Scientist: A glutamate stands out at this site, sitting on a target loop beside the arginine-rich first helix of our minibinder. The target is Immunity protein 63 of a polymorphic toxin system, from Micrococcaceae, possibly just one domain of it.

Target sequence: MKDDQKVLDYLAQLKEQIEKVIINLPKENSAQVYVRKHHIHLDLQGHRLSVFTLVVGGEAPELVYDGRYIGFRTIPEGLDEVMEFVEETIDDVATFVLSTKPLLAHKRSVFRRAFICIPSNHGPEWKLQQFS

Starting binder: RRRRLTREERRRRRLRFRIFDRLRRLARRLLRQGRSPEEVIAELYRRFREYQRENPDLNVSPSFVSFEYQELPDGRYYFYVYAISEEFLDLLN

Computed backbone of the complex, before any changes:
């Protein structure tokens, strides 16, 4: 009841801020925002790669490539931290999509799942681990 | 605006992260065993309730947990595991 309204208000505020960020994306990128009951999905795509999905709203946002590779990061405490995370992630993905660099899958060992690295201008690279 | 988490808040956050990661892995395992997405959803909720009983300070209401899926072009399913803890909501002002 009270907490339901807090969630609704939070998601509405988050959606509004995301929309402000995606307006400034290069035209070569597409972005679609989907509000779910407890989270927001932001689908990001360039002209030659499959969709990157950013899932935000909780304490452990995830970046998913092609529905197959998953990276997680823990976000600190407030809406400003969530928005900083979203902006930085959008920038990292958009920059990578526009680069000439190939998307390379790596293996950690013969006994481990493959992963994809996305460079970051804002911190350590994203490591998206194959989940299947 | 930014408040630092206490040691106990960080411990509970790590617990929540671990538990929901286990639920994601369970979903993948059940799908590899041939279970339908609907069966997976039911088992995820059952397992979440067990985690809740085992960890009374988990601080996640069942009403703020969602399990959704997306069918991929190759016929596989990806499961999204969402939760908003009451503790996280208290950090948002």
């Amino acid at each position: 009841m009270k907490d339901d309204q807090k969630v609704l208000d939070y998601l509405a505020q988050l959606k509004e801020q995301i929309e402000k960020v995606i307006i400034n994306l290069p035209k070569e990128n597409s972005a679609q925002v989907y509000v779910r009951k407890h989270h927001i999905h932001l689908d990001l795509q360039g002209h030659r790669l499959s969709v990157f999905t950013l899932v935000v709203g909780g304490e452990a946002p995830e970046l998913v490539y092609d529905g197959r590779y998953i990276g997680f990061r823990t976000i600190p405490e407030g809406l400003d931290e969530v928005m900083e995370f979203v902006e930085e992630t959008i920038d990292d993905v958009a920059t990578f999509v526009l680069s000439t660099k190939p998307l390379l899958a790596h293996k950690r060992s013969v006994f481990r799942r493959a992963f994809i690295c996305i460079p970051s201008n804002h911190g350590p690279e994203w490591k998206l681990q194959q989940f299947s | 605006r930014r408040r630092r988490l206490t040691r106990e808040e960080r411990r509970r956050r790590r617990l929540r992260f671990r538990i929901f990661d286990r639920l994601r892995r369970l979903a993948r395992r059940l799908l590899r065993q041939g279970r339908s997405p609907e069966e997976v959803i039911a088992e995820l909720y059952r397992r979440f309730r067990e985690y809740q009983r085992e960890n009374p300070d988990l601080n996640v209401s069942p009403s703020f947990v969602s399990f959704e899926y997306q069918e991929l072009p190759d016929g596989r399913y990806y499961f999204y595991v969402y939760a908003i803890s009451e503790e996280f909501l208290d950090l948002l002002n």

Colleague: That is the target's Glu59. Nobody has measured binding here, so every structure and effect is a computed prediction. Swaps are always in the binder, and the residues they contact belong to the target.

Scientist: Would a candidate with the loop swaps Ser63 to Tyr, Phe64 to Tyr and Ile84 to Lys be preferred over the starting design?

Colleague: No, the start is predicted to bind better. There, Ser63's backbone hydrogen-bonds to the target's His38, Phe64 rests against Asp3 and Val7, and Ile84 against Val7 and His38. The candidate has no reliable placement, so its contacts are unknown. Putting a charge beside greasy Val7 may be costly.

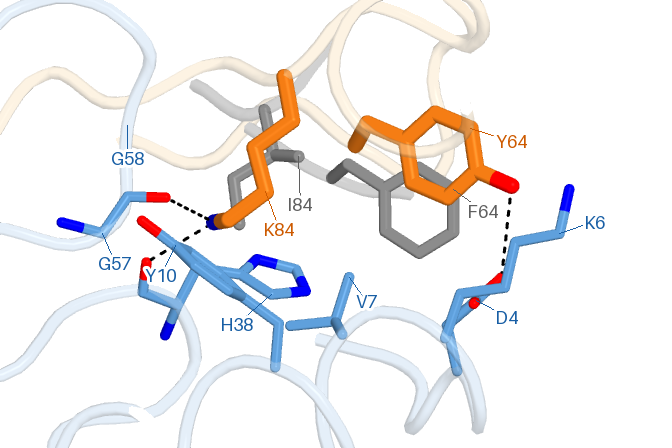
Ile84 to Lys and Phe64 to Tyr near Val7 and His38, with old side chains gray, new ones orange and target residues blue. Each close-up shows one of several predicted models, with close polar atoms joined by dashes; some don't hold up in repeat predictions, and the text doesn't count them.

Scientist: Do Phe17 to Leu, Tyr82 to Gln and Leu91 to Arg do anything to binding?

Colleague: Yes, they are predicted to strengthen it, and this becomes the running best. On the second strand, Gln82 keeps the tyrosine's contacts with His39 and Val55 and adds hydrogen bonds to Glu62 and the Ala60 backbone. In the first helix, Leu17 keeps Ala60 and trades Phe72 for Glu59. In the third, Arg91 forms a salt bridge with Glu77, where leucine had no lasting partner. The polar additions may explain the gain, though no swap is isolated.

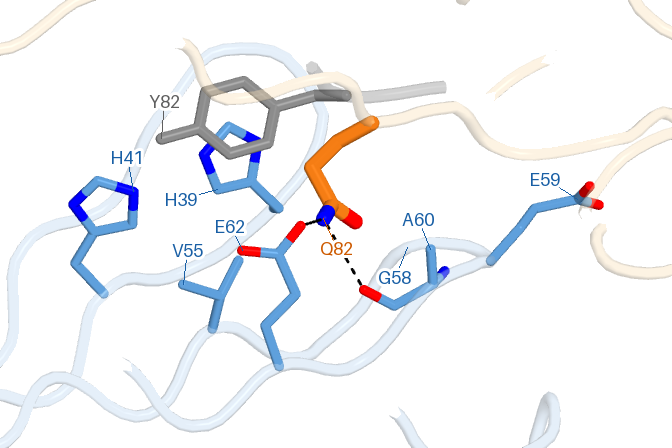
Tyr82 to Gln among the target's His39, Val55, Ala60 and Glu62.

Scientist: Is a candidate with Arg16 to Lys and Gln82 to Arg likely to gain or lose affinity?

Colleague: Likely to lose a great deal. The running best has a salt bridge from first-helix Arg16 to Glu59, plus Gln82's hydrogen bonds, while this candidate cannot be placed with confidence. Lysine keeps the charge but has less reach, and arginine may be too long for the glutamine's space.

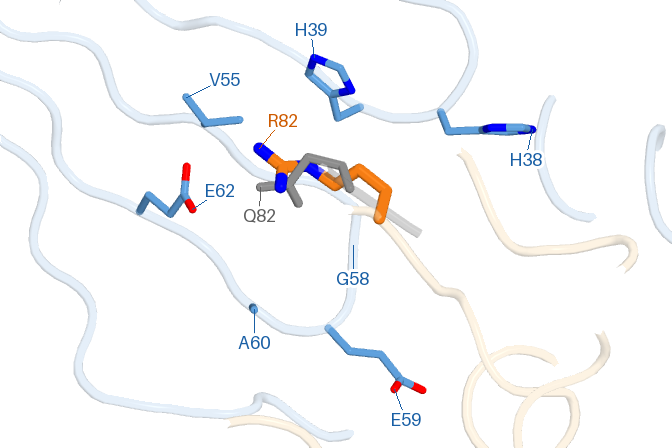
Gln82 to Arg near the target's His39, Val55 and Glu62.

Scientist: Might Phe20 to Gly, Arg28 to Glu and Gln82 to Ser be expected to bind more poorly?

Colleague: Yes, poorer binding is expected. Ser82 hydrogen-bonds to His39 and the His38 backbone but loses Val55, Ala60 and Glu62, probably for lack of length. In the first helix, Glu28 lies against Phe131, which the arginine only grazed. Gly20 loses a faint contact with Glu59, and glycine may also loosen the helix.

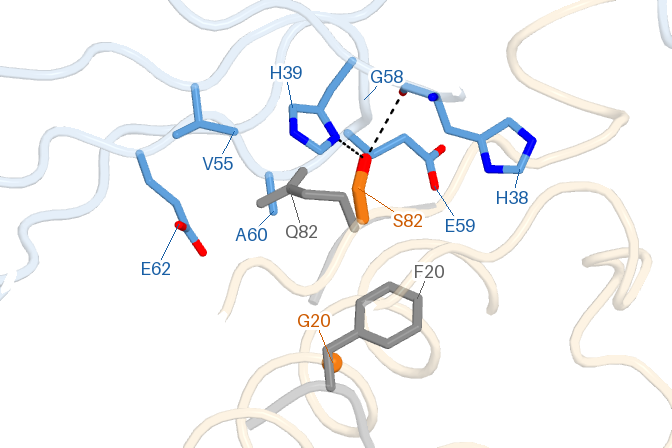
Gln82 to Ser and Phe20 to Gly, with the target's His38, His39, Glu59 and Glu62.

Scientist: Would Gln70 to Arg with Leu92 to Ile be preferred over the running best?

Colleague: Yes, it is predicted to bind better, and both swaps carry forward. Gln70, on the first strand, had no stable partner, whereas Arg70 makes a salt bridge with Asp43 and a hydrogen bond to Thr53. Ile92, in the third helix, rests against Tyr10 as leucine did. The new charge pair is the more visible explanation, but the swaps arrive together.

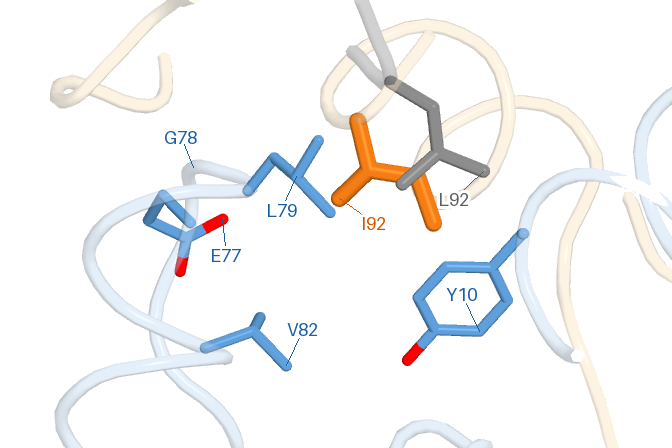
Leu92 to Ile beside the target's Tyr10 and Leu79.

Scientist: Do Arg2 to Leu, Leu5 to Arg and Tyr80 to Phe change binding at all?

Colleague: Yes, the prediction is that they weaken it. In the opening loop, Leu2 loses the arginine's light contact with Glu77 and Gly78, and Arg5 only brushes Glu77, which Leu5 leaned against. Phe80, on the second strand, keeps the tyrosine's contacts with His41 and Val55. A looser hold around Glu77 could contribute, though binder Arg91 gains contact there.

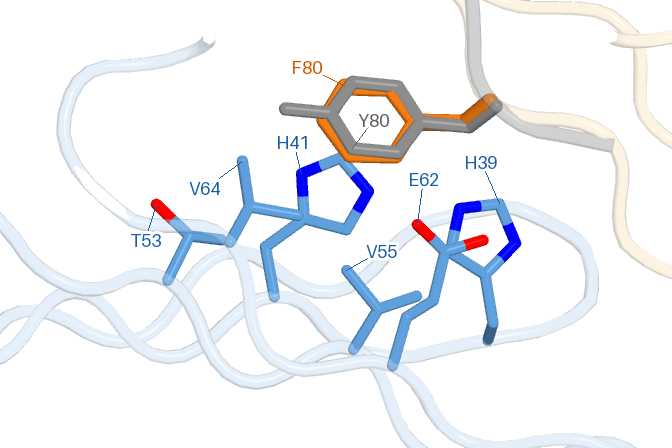
Tyr80 to Phe by the target's His41 and Val55.

Scientist: How do you assess Arg25 to Ala with Tyr80 to Phe, a gain or a loss?

Colleague: Likely neither; predicted affinity holds, and the running best stays. Position 25, in the first helix, has no persistent contact with either side chain. Phe80 again covers His41 and Val55, suggesting that the hydroxyl is dispensable.

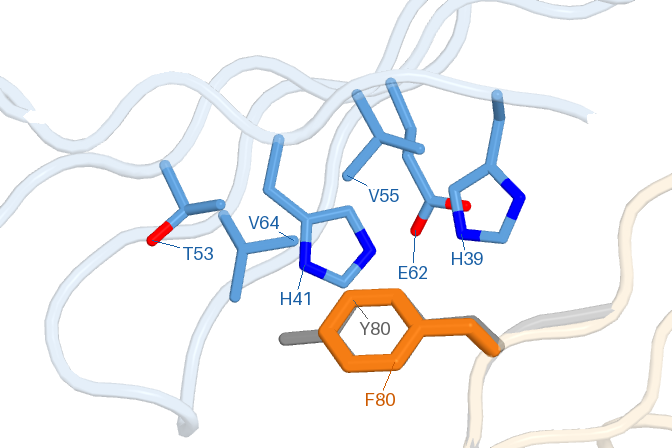
Tyr80 to Phe with the target's His41, Val55 and Glu62.

Scientist: Might Arg28 to Ser, Tyr80 to Phe and Phe88 to Asn bind more poorly?

Colleague: No, binding is expected to be similar, so nothing carries forward. Ser28 keeps only a trace of the arginine's contact with Phe131, and Phe80 holds its usual partners. In the third helix, Asn88 gives up the ring's contacts with Tyr10 and Ile75 but hydrogen-bonds to Glu59, perhaps an even trade.

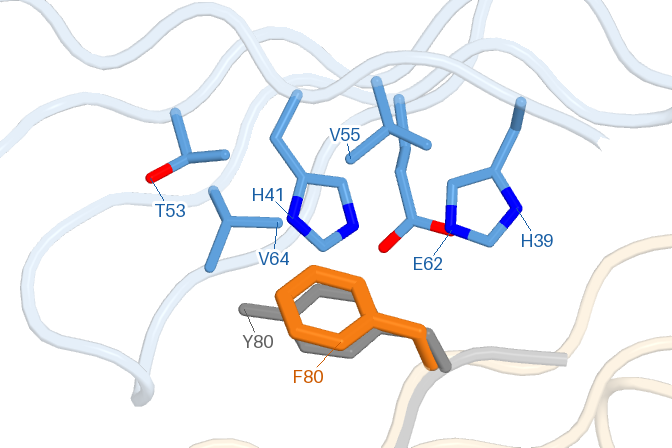
Tyr80 to Phe amid the target's His39, His41 and Val55.

Scientist: Would Leu17 to His, Gln82 to Ile and Leu89 to Lys be preferred?

Colleague: No, the running best is predicted to bind far better. Ile82 touches His38 and His39 but loses Val55, and its side chain cannot hydrogen-bond to Ala60. His17 keeps Ala60 and adds Ile75 and a bond to the Glu59 backbone. Lys89, in the third helix, keeps Val7 and exchanges Lys6 for a salt bridge with Asp3. The new polar contacts apparently cannot offset the losses, which include binder Arg70's bond to Thr53.

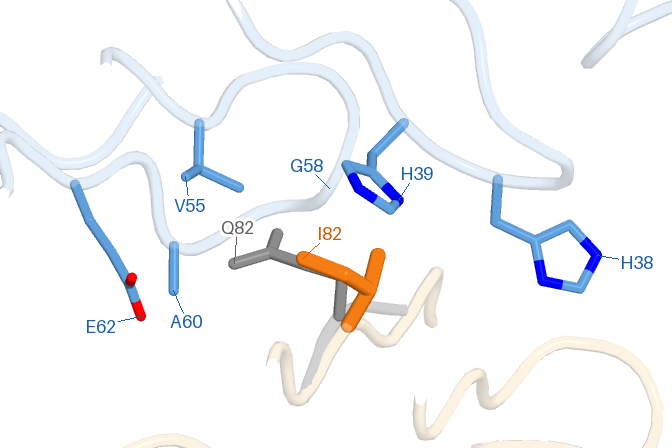
Gln82 to Ile near the target's His38, His39 and Ala60.

Scientist: Do Leu5 to Arg and Arg28 to Ser do anything to binding?

Colleague: Not really, the pair is predicted to be neutral and is not kept. Arg5 retains leucine's contact with Glu77 and adds a salt bridge, while Ser28 only skims Phe131 and Ser132. Either both positions matter little or the effects cancel.

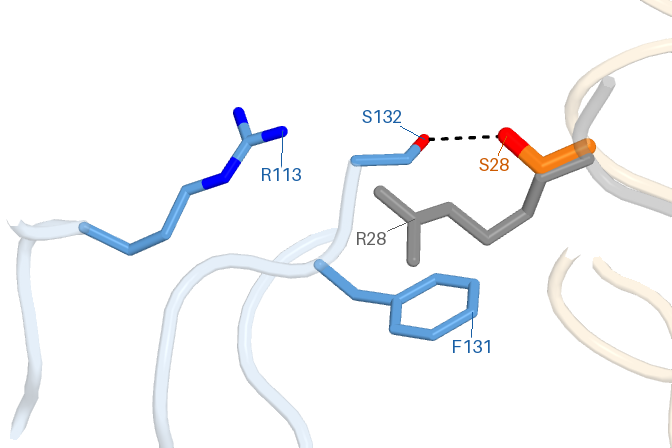
Arg28 to Ser beside the target's Phe131 and Ser132.

Scientist: Are Arg24 to His and Ser66 to Leu likely to gain or lose affinity?

Colleague: They are predicted to lose a lot. Ser66, on the first strand, hydrogen-bonds to His38. Leucine replaces that bond with bulk against Lys37, His38 and His39, and binder Ile84 loses His38 too. His24, in the first helix, keeps Phe72 and adds a bond to Glu62. I suspect that the polar His38 loop suits a small polar neighbor, though His24 may share the blame.

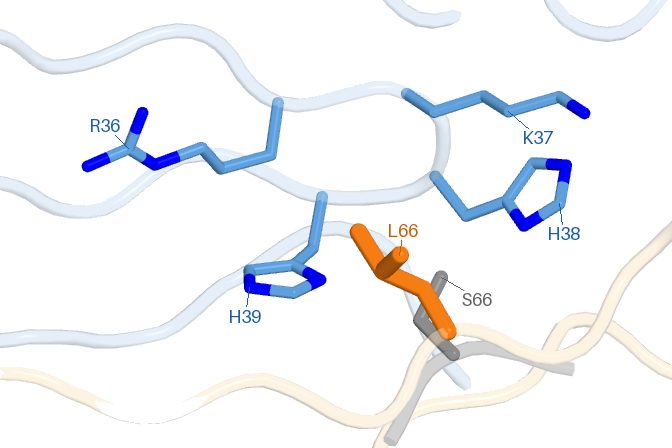
Ser66 to Leu against the target's Lys37, His38 and His39.

Scientist: Might Ala83 to Glu with Ile92 to Tyr bind more poorly?

Colleague: Yes, much poorer binding is expected. Ala83, on the second strand, shares a backbone hydrogen bond with Glu59. Glu83 loses it and brings a negative charge near that glutamate, where repulsion is plausible. Tyr92 keeps Tyr10, adds Leu79 and hydrogen-bonds to Gln13, so more contact there does not rescue the pair.

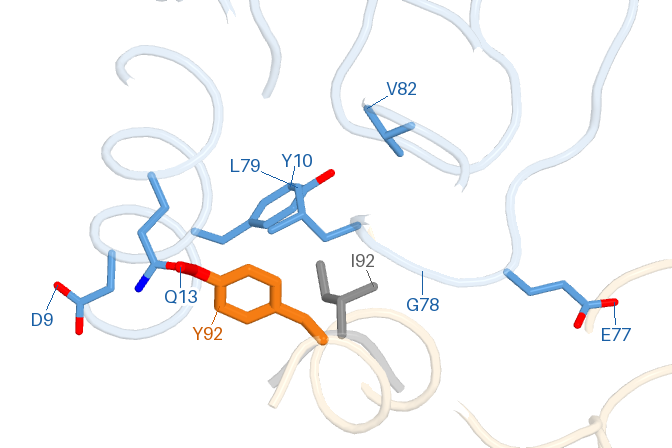
Ile92 to Tyr near the target's Tyr10, Gln13 and Leu79.

Scientist: Would Ser63 to Glu with Leu89 to Ile be preferred?

Colleague: Yes, it is predicted to bind better and becomes the running best. Ile89 keeps Lys6 and Val7 and adds Tyr10, perhaps fitting that target helix more snugly. Glu63 preserves the backbone bond to His38 but sits near the similarly charged Asp4, so its contacts explain no benefit. Neither swap can be credited alone.

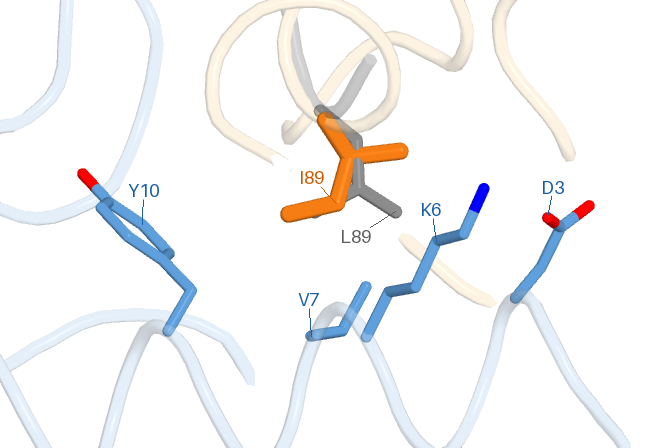
Leu89 to Ile along the target's Lys6, Val7 and Tyr10.

Scientist: Do Ser85 to Arg and Arg91 to Gln affect binding?

Colleague: Yes, they are predicted to weaken it sharply. Ser85, in the loop before the third helix, hydrogen-bonds to Glu59. Arg85 merely lies against that residue and bonds to the Pro76 backbone instead. Gln91 leaves Glu77 for Leu79, bonding to its backbone. Both glutamates lose a favorable interaction, which may be the cost.

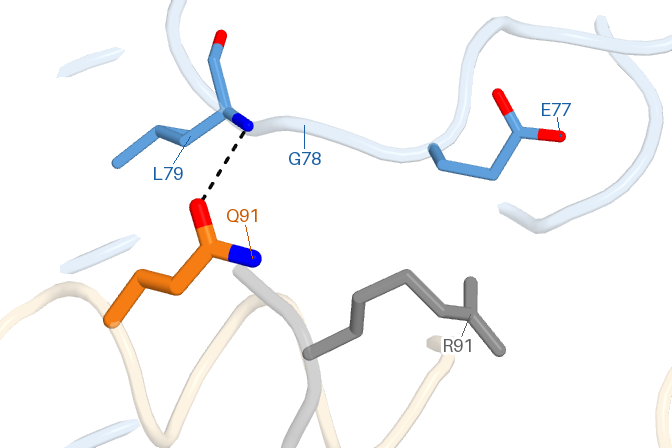
Arg91 to Gln near the target's Glu77 and Leu79, with the old binder laid onto the new pose.

Scientist: What is your assessment of Gln82 to Tyr with Ile89 to Leu?

Colleague: A large loss of affinity is likely. Both swaps restore starting residues. Tyr82 touches His38 and His39 but loses Val55 and the bonds to Ala60 and Glu62, and neighboring binder Ala83 loses its backbone bond to Glu59. Leu89 trades Tyr10 for Asp3. This supports the value of Gln82 and Ile89 without separating them.

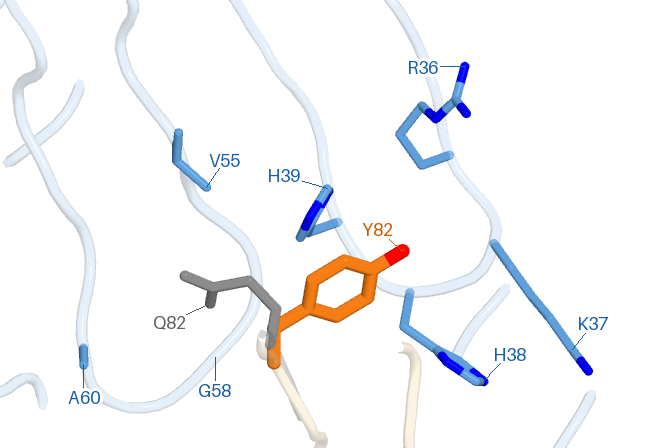
Gln82 to Tyr beside the target's His38, His39 and Val55.

Scientist: Might Arg24 to Tyr with Ile92 to Tyr bind more poorly?

Colleague: Yes, far poorer binding is expected. Tyr24 keeps Phe72 and adds Phe131, while Tyr92 keeps Tyr10 and Leu79 but loses Gly78. Those contacts hardly explain such a drop. Tyr92 appears in two much weaker candidates, as does replacing Arg24, so both are suspect.

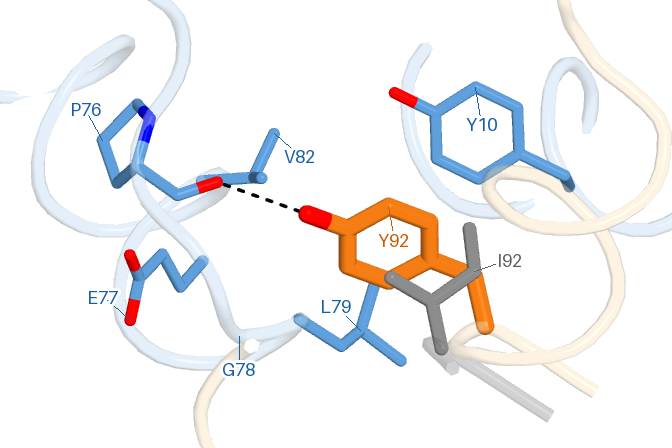
Ile92 to Tyr by the target's Tyr10, Gly78 and Leu79.

Scientist: Would Arg16 to Ser, Val65 to Thr and Arg70 to Phe be preferred?

Colleague: No, the running best is predicted to bind far better. Ser16 loses the salt bridge to Glu59. Phe70 loses the one to Asp43 and settles against His41, although it avoids the like charge of Arg36. Position 65, on the first strand, only grazes His38 either way. The lost charge pairs are the probable cause, even though binder Arg13 now pairs with Glu59.

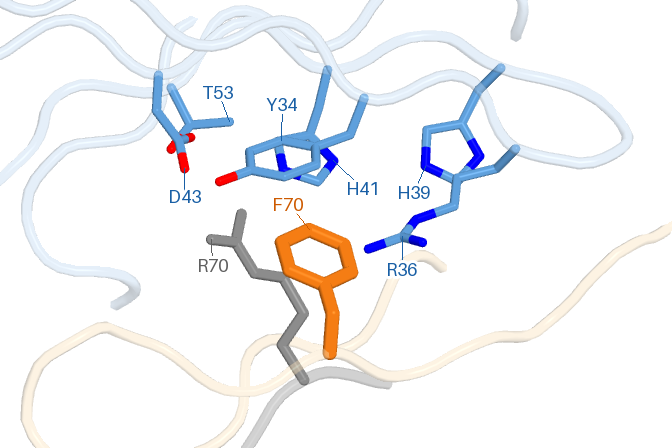
Arg70 to Phe near the target's Arg36, His41 and Asp43.

Scientist: Do Arg2 to Met, Arg13 to Ala and Phe64 to Tyr do anything to binding?

Colleague: Yes, they are predicted to weaken it. Met2 firms up a faint contact with Glu81, but Ala13, in the first helix, loses Thr74. Tyr64 keeps Asp3 and Val7 and hydrogen-bonds to Asp4, yet loses His38. The lost contacts, or less positive charge near an acidic surface, may outweigh the gains.

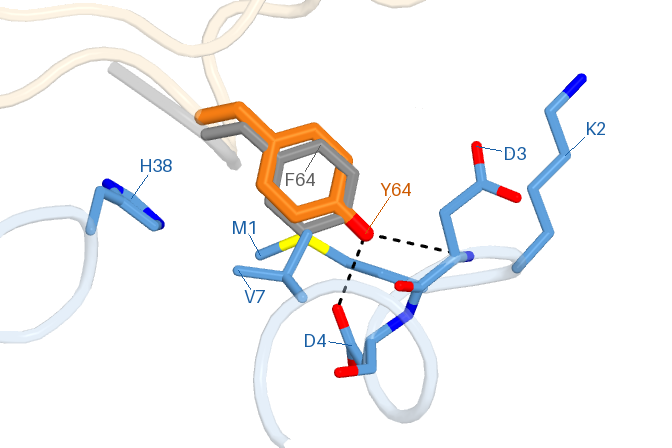
Phe64 to Tyr among the target's Asp3, Asp4, Val7 and His38.

Scientist: Which design comes out best overall?

Colleague: The one carrying Leu17, Glu63, Arg70, Gln82, Ile89, Arg91 and Ile92. It is predicted to bind far better than the start, with a confidently modelled interface.

Final binder: RRRRLTREERRRRRLRLRIFDRLRRLARRLLRQGRSPEEVIAELYRRFREYQRENPDLNVSPEFVSFEYRELPDGRYYFYVQAISEEFIDRIN

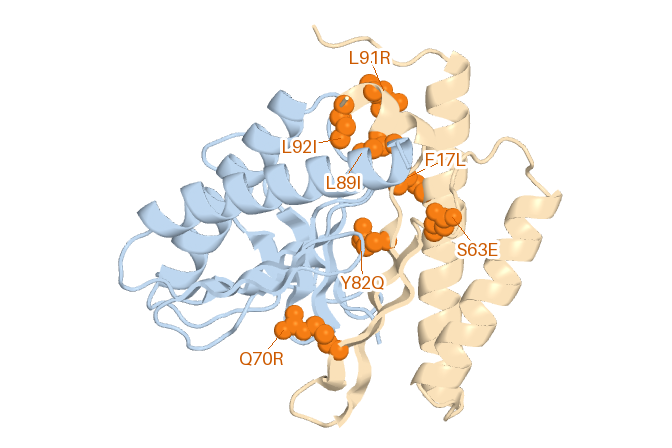
The whole final complex, target pale blue and binder pale orange, with side chains that differ from the start as orange spheres.

Scientist: So what does this target want from a binder?

Colleague: With the caution that the swaps come in groups, the predictions favor polar partners for its loops and sheet. Binder Gln82 bonds to the target's Ala60 and Glu62, while Arg16, the Ala83 backbone and Ser85 hold Glu59. Arg70 pairs with Asp43, Arg91 lies against Glu77, and small Ser66 bonds to His38.

They also favor nonpolar side chains, Phe64, Ile84, Ile89 and Ile92, along the target helix bearing Val7 and Tyr10, and an aromatic ring at binder position 80 over His41 and Val55. Binder positions 25 and 28 look tolerant. The predictions argue against replacing Gln82 or Arg24, adding bulk at 66, 85 or 92, placing an acid at 83, or removing the arginines that meet the target's acids.